Client: What surface of the target does this nanobody cover?

Consultant: The target is RaiA, a ribosome-associated translation inhibitor from Christiangramia, and the nanobody lies across beta strands, a neighboring helix and a nearby loop. The structures and outcomes here all come from a prediction model, with no binding measurements behind them.

Client: The target sequence is: MLAQIQFVKIPTSEALTTYTQNKLKKLTDRFEMINSIDVYFKLENDPGGTGKICEIECSIPGTKVFAATSQHYYEHAVKIALAEIEKQLKKRKAVMMAH

The starting nanobody is: QVQLVESGGGSVQAGGSLRLSCAASGQISRIMMFGWFRQAPGKEREGVAALPRLSGSTYYADSVKGRFTVSLDNAKNTVYLQMNSLKPEDTALYYCAAGEISNSDPLDPDYYDYWGQGTQVTVSA

Predicted structure:
């Protein structure tokens, strides 16, 4: 499994990288069909306090699944985006196994 | 909270054009995806076009590809749907929608959290 984490025009964070890597490992342990995962952290200026963006692209055989969200904290954005990725992966796995 | 207000609907003859607008206000940073949906009488609501608020690809239902164009004016937080070469089967109530999560199925209405009240488009033969 190949995972990349990028900080787009923002400073890197070892703590956020480690947090995210641990969550990605749990996902890949459950879904063997994952070929690669790309995670992008972005920031948008927002007086309301959101703007911590996590985008996740997950490659599986024949297609990719994608999720992105903007939250008050990057860790929260990771949780939400991964929950959506997991929902999409469960749907695809069920289709692949329906016979 | 996010509010969506559509405008630009009306009646037009087949082959004509209309441009729909959707003004978004409130907590715009919560929005990751905009979509246009439509519902004809006796039919289920269907996705027409969608685009991400920040950056990325636009999406179109097969029935409107090449005829409809979705776009966003970020300065005005206004989404547009340019509808060309209109057909009677395009007659429907058109809704603007916004979602807090962008994903791989952007024409599925279940992924949208905020909805406008709709604007009627009627295309006569």
């Amino acid at each position: 499994m190949l995972a990349q984490i990028q900080f787009v025009k923002i400073p890197t964070s070892e703590a956020l990288t480690t947090y995210t890597q641990n969550k990605l490992k749990k996902l890949t342990d459950r879904f063997e069909m994952i070929n690669s995962i790309d995670v992008y952290f972005k920031l948008e200026n927002d007086p309301g306090g959101t703007g911590k963006i996590c985008e996740i692209e997950c490659s599986i055989p024949g297609t990719k699944v994608f999720a992105a969200t903007s939250q008050h904290y990057y860790e929260h954005a990771v949780k939400i985006a991964l929950a959506e990725i997991e929902k999409q992966l469960k749907k695809r796995k069920a289709v692949m196994m329906a016979h | 909270q996010v509010q969506l207000v559509e405008s630009g609907g009306g009646s037009v003859q087949a082959g004509g054009s209309l441009r729909l607008s959707c003004a978004a206000s409130g907590q715009i940073s919560r929005i990751m995806m905009f979509g246009w949906f439509r519902q004809a009488p006796g039919k289920e609501r269907e996705g027409v076009a969608a685009l991400p608020r920040l950056s990325g690809s636009t999406y179109y239902a097969d029935s409107v590809k090449g005829r409809f164009t979705v776009s966003l004016d970020n300065a005005k937080n206004t989404v547009y749907l340019q509808m060309n070469s209109l057909k009677p089967e395009d007659t429907a109530l058109y809704y603007c929608a916004a979602g807090e999560i962008s994903n791989s199925d952007p024409l599925d209405p279940d992924y949208y959290d905020y909805w406008g009240q709709g604007t009627q488009v009627t295309v006569s033969a």

Numbering runs sequentially along each chain, without an antibody scheme. What happens with arginine in place of the binder's Tyr111, in CDR3?

Consultant: The design performs about the same in silico. Tyrosine rests against the target's helix residue Glu84 and hydrogen-bonds to it. Arginine forms a salt bridge there, but approaches the target's positive Lys87, and the binder's Asn103 loses its hydrogen bond to Glu84. These effects may cancel, and the starting design remains the current lead.

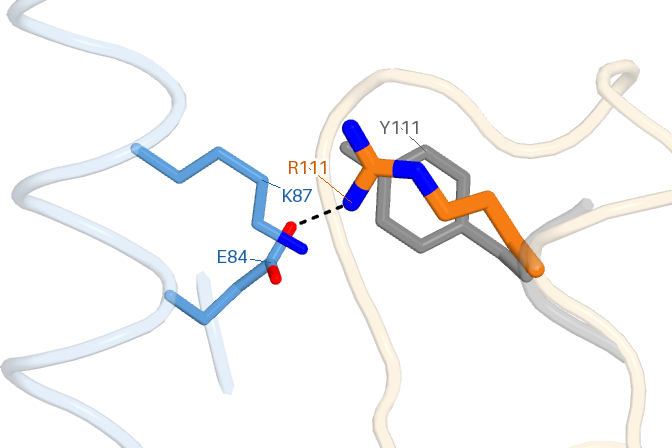
Arginine in place of Tyr111 near the target's Glu84 and Lys87, with the old side chain gray, the new one orange and target residues blue. Dashes in these pictures mark polar contacts in a single prediction; the discussion ignores those that don't recur across predictions.

Client: What about proline in place of Asn103, also in CDR3?

Consultant: Binding is predicted to be weaker. Asparagine lies against the target's Glu84 and hydrogen-bonds to it, whereas proline only grazes Phe66, Glu84 and Gln88. Proline cannot donate a hydrogen bond and restricts the backbone, and either could matter.

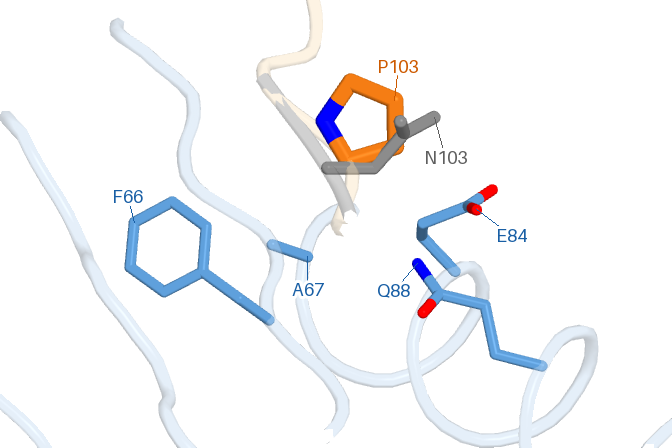
Proline in place of Asn103, with the target's Phe66, Glu84 and Gln88.

Client: And arginine in place of Ser104, the next CDR3 residue?

Consultant: It underperforms in silico. Serine pairs backbone to backbone with the target's strand residue Phe66 and hydrogen-bonds to Gln88. Arginine leans on Phe66 and reaches the target's Glu57 for a salt bridge, but gives up those hydrogen bonds, apparently a poor trade.

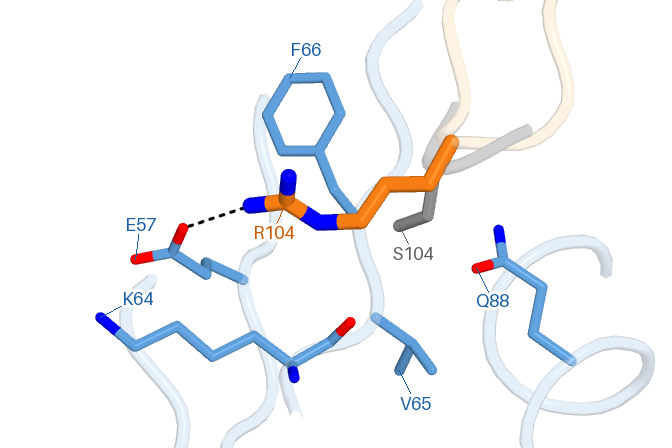
Arginine in place of Ser104, with the target's Glu57, Phe66 and Gln88.

Client: How does alanine in place of Ser102 in CDR3 fare?

Consultant: This design is predicted to bind more tightly and becomes the current lead. Both residues make a backbone hydrogen bond with the target's Ala68, and the binder's Asn103 actually loses its bond to Glu84, so the contacts don't explain the gain. Possibly a methyl suits this nonpolar spot better than a hydroxyl.

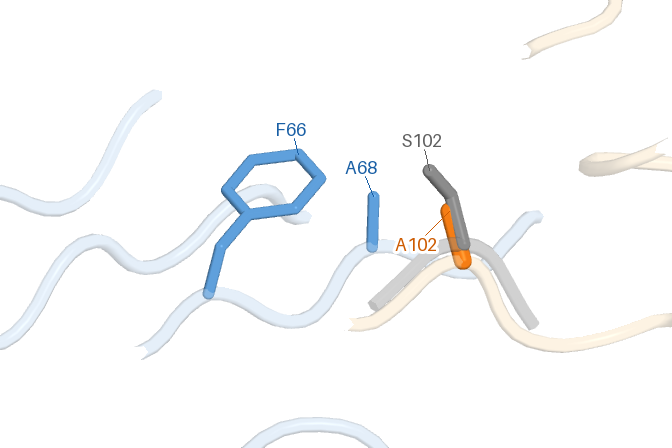
Alanine in place of Ser102, beside the target's Phe66 and Ala68.

Client: On that design, what does tyrosine in place of Ala102 do?

Consultant: The replacement is computed to be unfavorable. The backbone bond to the target's Ala68 survives, the ring meets Phe66 and Ala68, and the binder's Ser104 also settles against Phe66. The added contact doesn't help, perhaps because the ring is hard to fit between closely paired backbones.

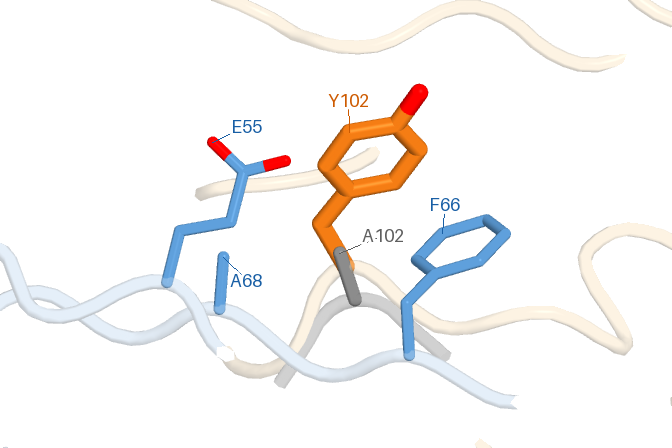
Tyrosine in place of Ala102, with the target's Glu55, Phe66 and Ala68.

Client: What about histidine in place of Asn103?

Consultant: It underperforms the current lead in silico. Histidine sits against the target's Glu84 just as asparagine now does, so the contacts offer no clear reason.

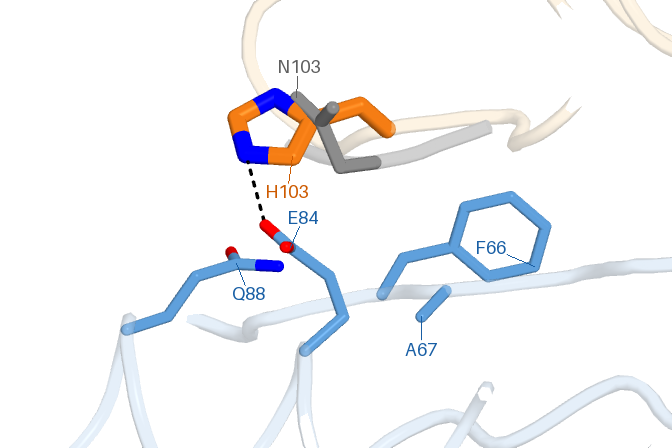
Histidine in place of Asn103, with the target's Phe66, Glu84 and Gln88.

Client: And lysine in place of Tyr111?

Consultant: Predicted binding is essentially unchanged, and the current lead stays. A salt bridge to the target's Glu84 replaces tyrosine's hydrogen bond and close contact. As with arginine, positive charge alone seems an even exchange.

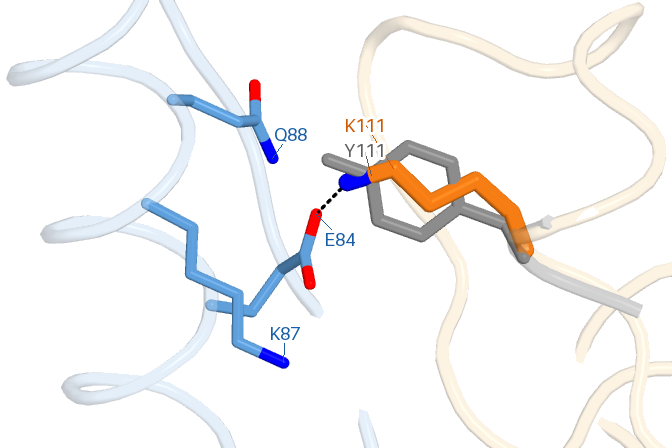
Lysine in place of Tyr111, near the target's Glu84, Lys87 and Gln88.

Client: What comes of isoleucine in place of Ala102?

Consultant: The design is predicted to bind much more weakly. It keeps the backbone bond to the target's Ala68 and adds side-chain contact with Phe66 and Ala68. Since it fares worse than the larger tyrosine, size cannot be the whole story; branching right beside the backbone may be awkward here.

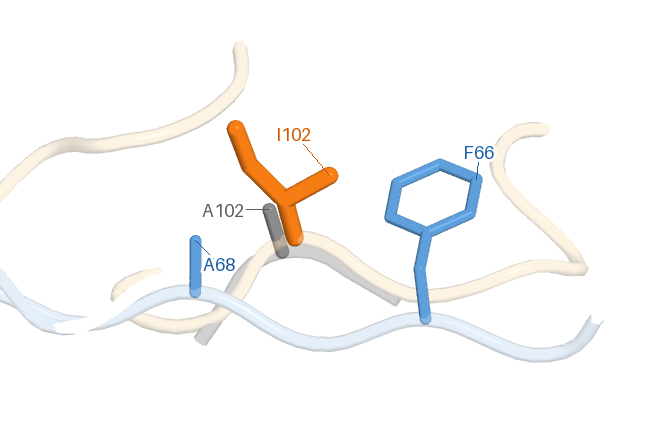
Isoleucine in place of Ala102, beside the target's Phe66 and Ala68.

Client: How about tyrosine in place of Asn103?

Consultant: That is computed to be strongly unfavorable. Tyrosine keeps the contact with the target's Glu84 and adds a hydrogen bond, but the binder's Tyr111 loses its hold on Glu84, and the binder's Glu100 loses a backbone hydrogen bond to the target's Thr69. The ring seems to win its bond by displacing its neighbors.

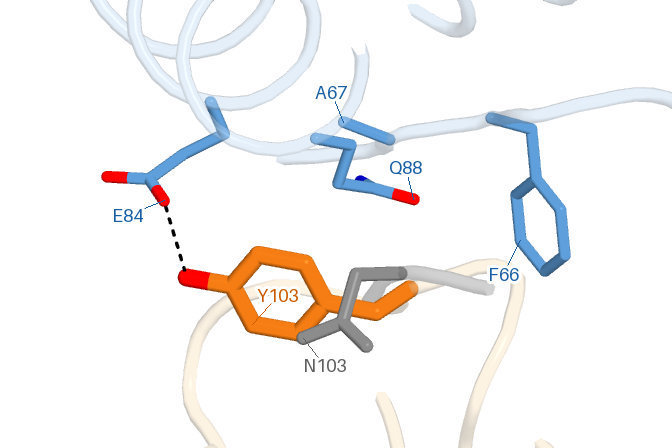
Tyrosine in place of Asn103, with the target's Phe66, Glu84 and Gln88.

Client: What about aspartate in place of Ile101 in CDR3?

Consultant: It underperforms badly in silico. Isoleucine nestles against Ile80 and Glu84 on the target's helix, while the aspartate design has no reliable placement. Removing a hydrophobic contact and putting negative charge beside a glutamate are both plausible causes.

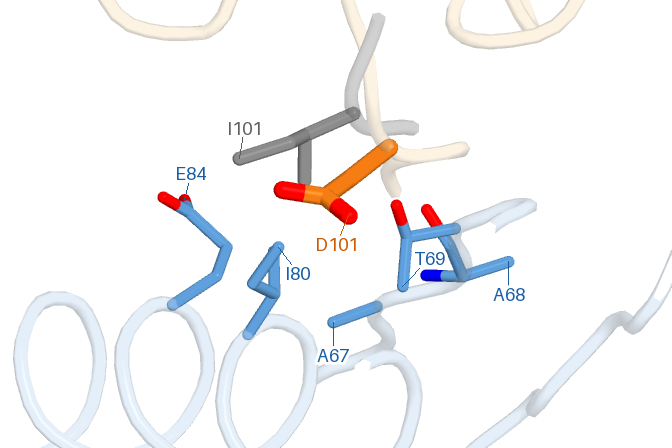
Aspartate in place of Ile101, with the target's Ala68, Ile80 and Glu84.

Client: Suppose we combine asparagine in place of Ser29 in CDR1, lysine in place of Leu54 in CDR2, and phenylalanine in place of both Ala102 and Ser104?

Consultant: Much weaker binding is predicted, and the binding position becomes uncertain. In the current lead, Ser29 hydrogen-bonds to the target's loop residues Asp46 and Thr50, Leu54 brushes Glu44 and Ile53, and Ala102 and Ser104 bond to the strand. The rings could crowd that strand, but no single replacement can be blamed.

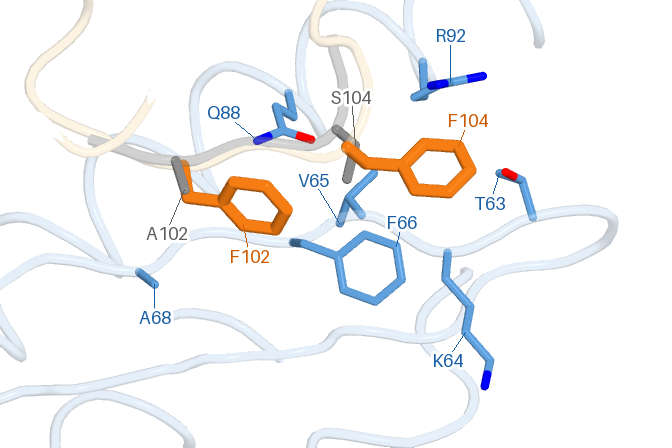
Phenylalanine in place of Ala102 and Ser104, with the target's Phe66, Ala68 and Gln88.

Client: And asparagine in place of Ser29, glycine in place of both Leu54 and Asn103, and arginine in place of Ser104?

Consultant: This design also falls far below the current lead in silico, with no trustworthy arrangement to inspect. The replacements affect residues facing the target's loop, strands and helix at once. Arginine at 104 is unfavorable alone in the starting design, but its share here is unknown.

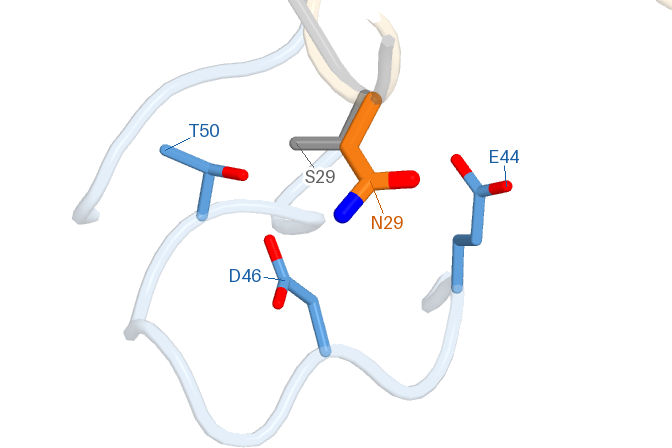
Asparagine in place of Ser29, with the variant overlaid on the earlier design's pose near the target's Glu44, Asp46 and Thr50.

Client: What does valine in place of Ala102 do?

Consultant: It is predicted to bind more weakly. Like isoleucine and tyrosine, valine keeps the backbone bond to the target's Ala68 and presses against Phe66 and Ala68. All three trail alanine, suggesting little useful room beyond a methyl.

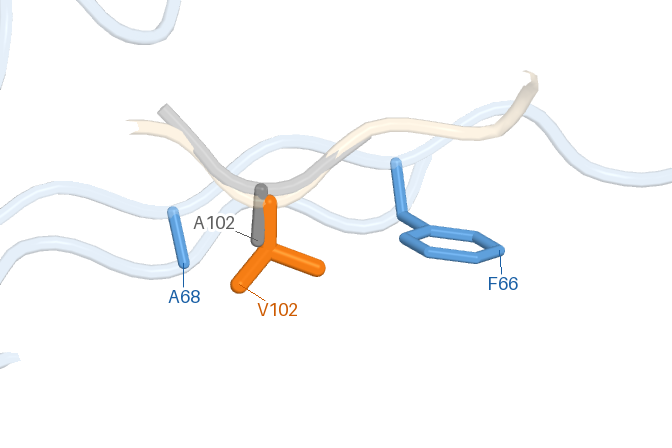
Valine in place of Ala102, beside the target's Phe66 and Ala68.

Client: What about asparagine in place of Ser29, methionine in place of Ala102, tyrosine in place of Asn103 and glutamate in place of Asp105 in CDR3?

Consultant: The combination is computed to be highly unfavorable, and its contacts cannot be read with confidence. Asp105 only skims the target's Lys91 in the current lead. Tyrosine at 103 is costly alone and methionine enlarges position 102, so both are suspects, though neither is isolated here.

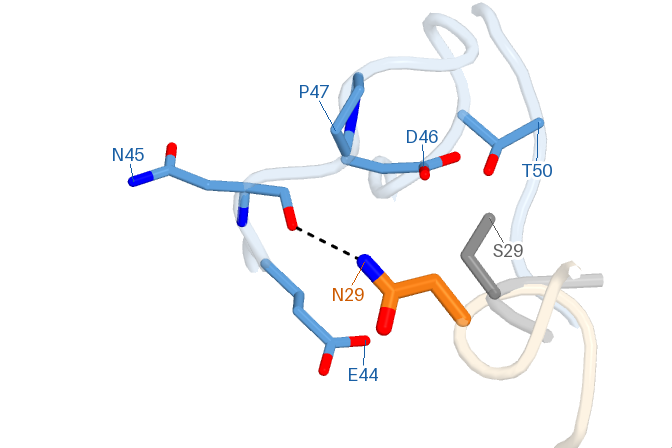
Asparagine in place of Ser29, near the target's Glu44, Asp46 and Thr50.

Client: And threonine in place of Asn103?

Consultant: It outperforms the current lead in silico and takes over, keeping Ala102. Where asparagine only rests against the target's Glu84, threonine also hydrogen-bonds to Glu84 and Gln88. The binder's Ala102 and Ser104 gain close contact with the target's Ala68 and Phe66, respectively. A compact polar side chain apparently engages the helix while letting its neighbors settle onto the strand.

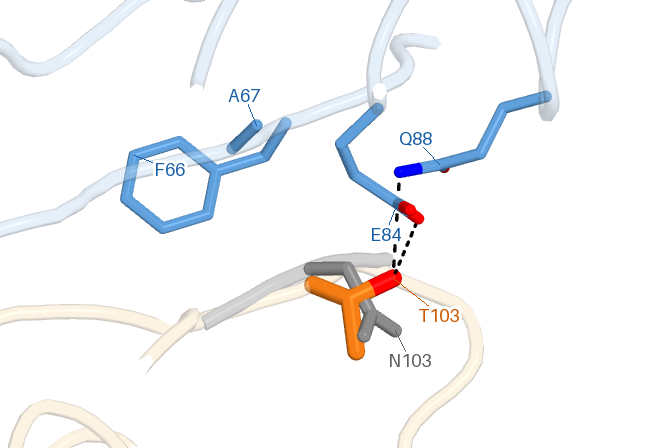
Threonine in place of Asn103, with the target's Phe66, Glu84 and Gln88.

Client: From there, what about glycine in place of Ser29, asparagine in place of Arg30 in CDR1, isoleucine in place of Leu54 and threonine in place of Tyr111?

Consultant: Predicted binding is far weaker. Asn30 hydrogen-bonds to the target's Thr50, which arginine hardly reaches, but glycine loses serine's bonds to Asp46 and Thr50. Thr111 makes only glancing contact with the target's Glu84, and position 54 stays peripheral. The losses at loop and helix probably outweigh the gain, though they cannot be separated.

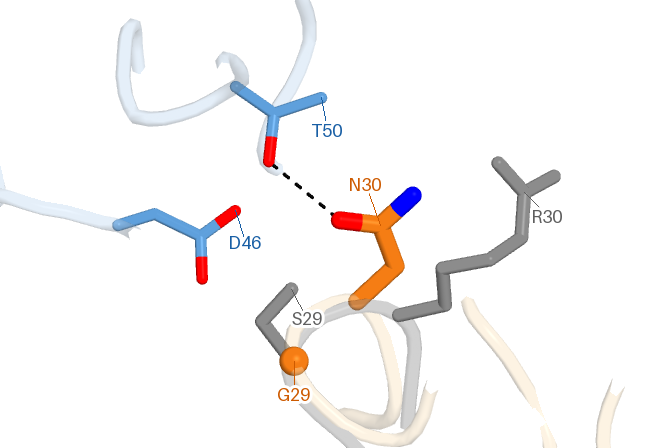
Glycine in place of Ser29 and asparagine in place of Arg30, with the old binder overlaid on the new pose near the target's Asp46 and Thr50.

Client: How about lysine in place of both Arg53 and Leu54 in CDR2, glycine in place of Ser104 and threonine in place of Asp105?

Consultant: The design underperforms severely in silico and has no dependable pose. In the current lead, Arg53 and Asp105 form salt bridges with the target's Glu44 and Lys91, respectively, while Ser104 bonds to Phe66 and Gln88. Threonine lacks aspartate's charge and lysine has a shorter reach than arginine, but the cause remains unresolved.

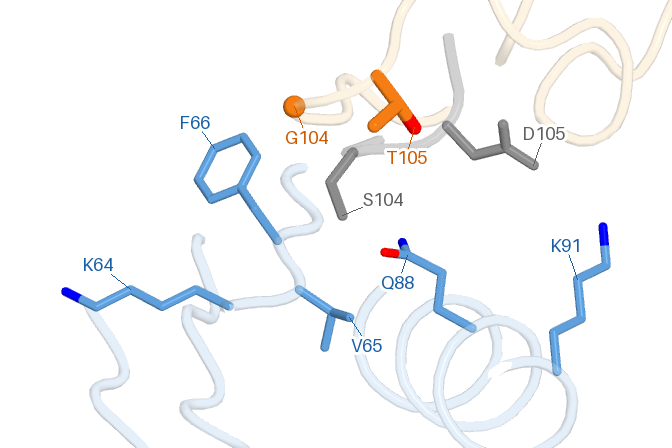
Glycine in place of Ser104 and threonine in place of Asp105, with the target's Phe66, Gln88 and Lys91.

Client: And within CDR3, lysine in place of Glu100, glycine in place of Ser104, threonine in place of Pro106 and arginine in place of Tyr111?

Consultant: This design is predicted to bind more tightly, and it becomes the current lead with all four replacements. Glycine keeps the pairing with the target's Phe66 and bonds to Gln88 through its backbone. Thr106 lies against Phe66, where proline has no steady contact, and the binder's Pro52 and Tyr59 join it. Arg111 forms a salt bridge with the target's Glu84.

There are costs in the binder: Lys100 lacks glutamate's backbone bond to the target's Thr69, Ser29 loses its bond to Thr50, and Asp105 approaches the like-charged Glu84. Fuller coverage of Phe66 may outweigh these, but no replacement earns individual credit.

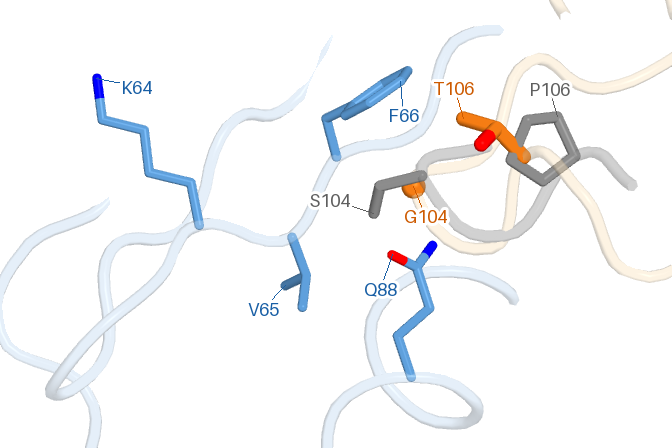
Glycine in place of Ser104 and threonine in place of Pro106, with the target's Val65, Phe66 and Gln88.

Client: What about asparagine in place of Arg53, lysine in place of Ala102, isoleucine in place of Gly104 and tyrosine in place of Asp105?

Consultant: Together they are computed to be very unfavorable, leaving the pose in doubt. The design removes the charges that pair with the target's Glu44 and Lys91, and adds bulk where the binder's backbone meets Ala68 and Phe66. Any of these could contribute.

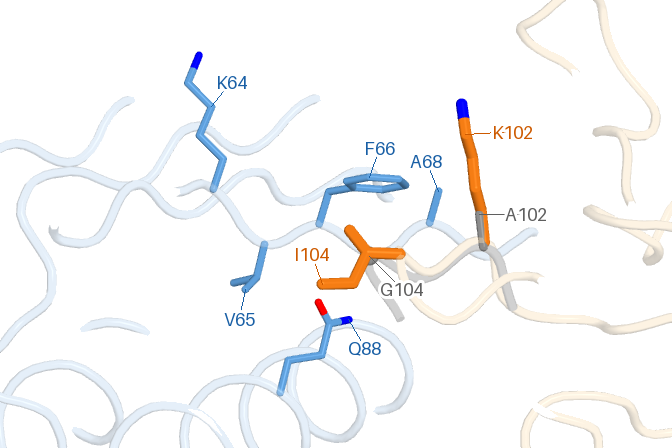
Lysine in place of Ala102 and isoleucine in place of Gly104, with the target's Phe66, Ala68 and Gln88.

Client: Which design is best overall?

Consultant: The one carrying Lys100, Ala102, Thr103, Gly104, Thr106 and Arg111. It far outperforms the start in silico, with a confidently predicted interface. Its sequence is: QVQLVESGGGSVQAGGSLRLSCAASGQISRIMMFGWFRQAPGKEREGVAALPRLSGSTYYADSVKGRFTVSLDNAKNTVYLQMNSLKPEDTALYYCAAGKIATGDTLDPDRYDYWGQGTQVTVSA

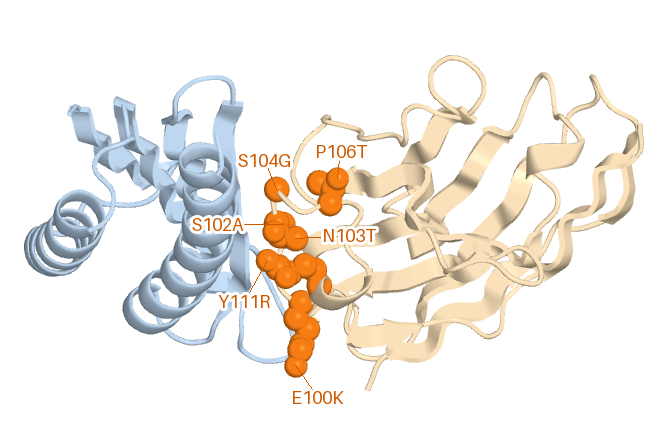
The whole final complex, with the target pale blue, the binder pale orange and the side chains that differ from the start as orange spheres.

Client: So what does this target want from a binder?

Consultant: The predictions favor a CDR3 whose backbone pairs with the target's strand at Phe66 and Ala68, with alanine at binder position 102 and a small residue, serine or glycine, at 104. Toward the helix, they favor hydrophobic Ile101 against the target's Ile80 and compact, polar Thr103 bonding to Glu84 and Gln88. At 111, tyrosine, lysine and arginine engage Glu84 about equally well.

The best design also surrounds the target's Phe66 with Pro52, Tyr59 and Thr106, and sets Met32 against Ala68 and Thr69. Its Ser29 bonds to the target's Asp46, Arg53 pairs with Glu44, and Asp105 and Asp108 pair with Lys91, although none of these positions is tested alone.

The predictions argue against aspartate at 101, branched or aromatic side chains at 102, rings at 103 and arginine at 104. An added contact is not enough if it disturbs the backbone pairing or displaces a neighbor.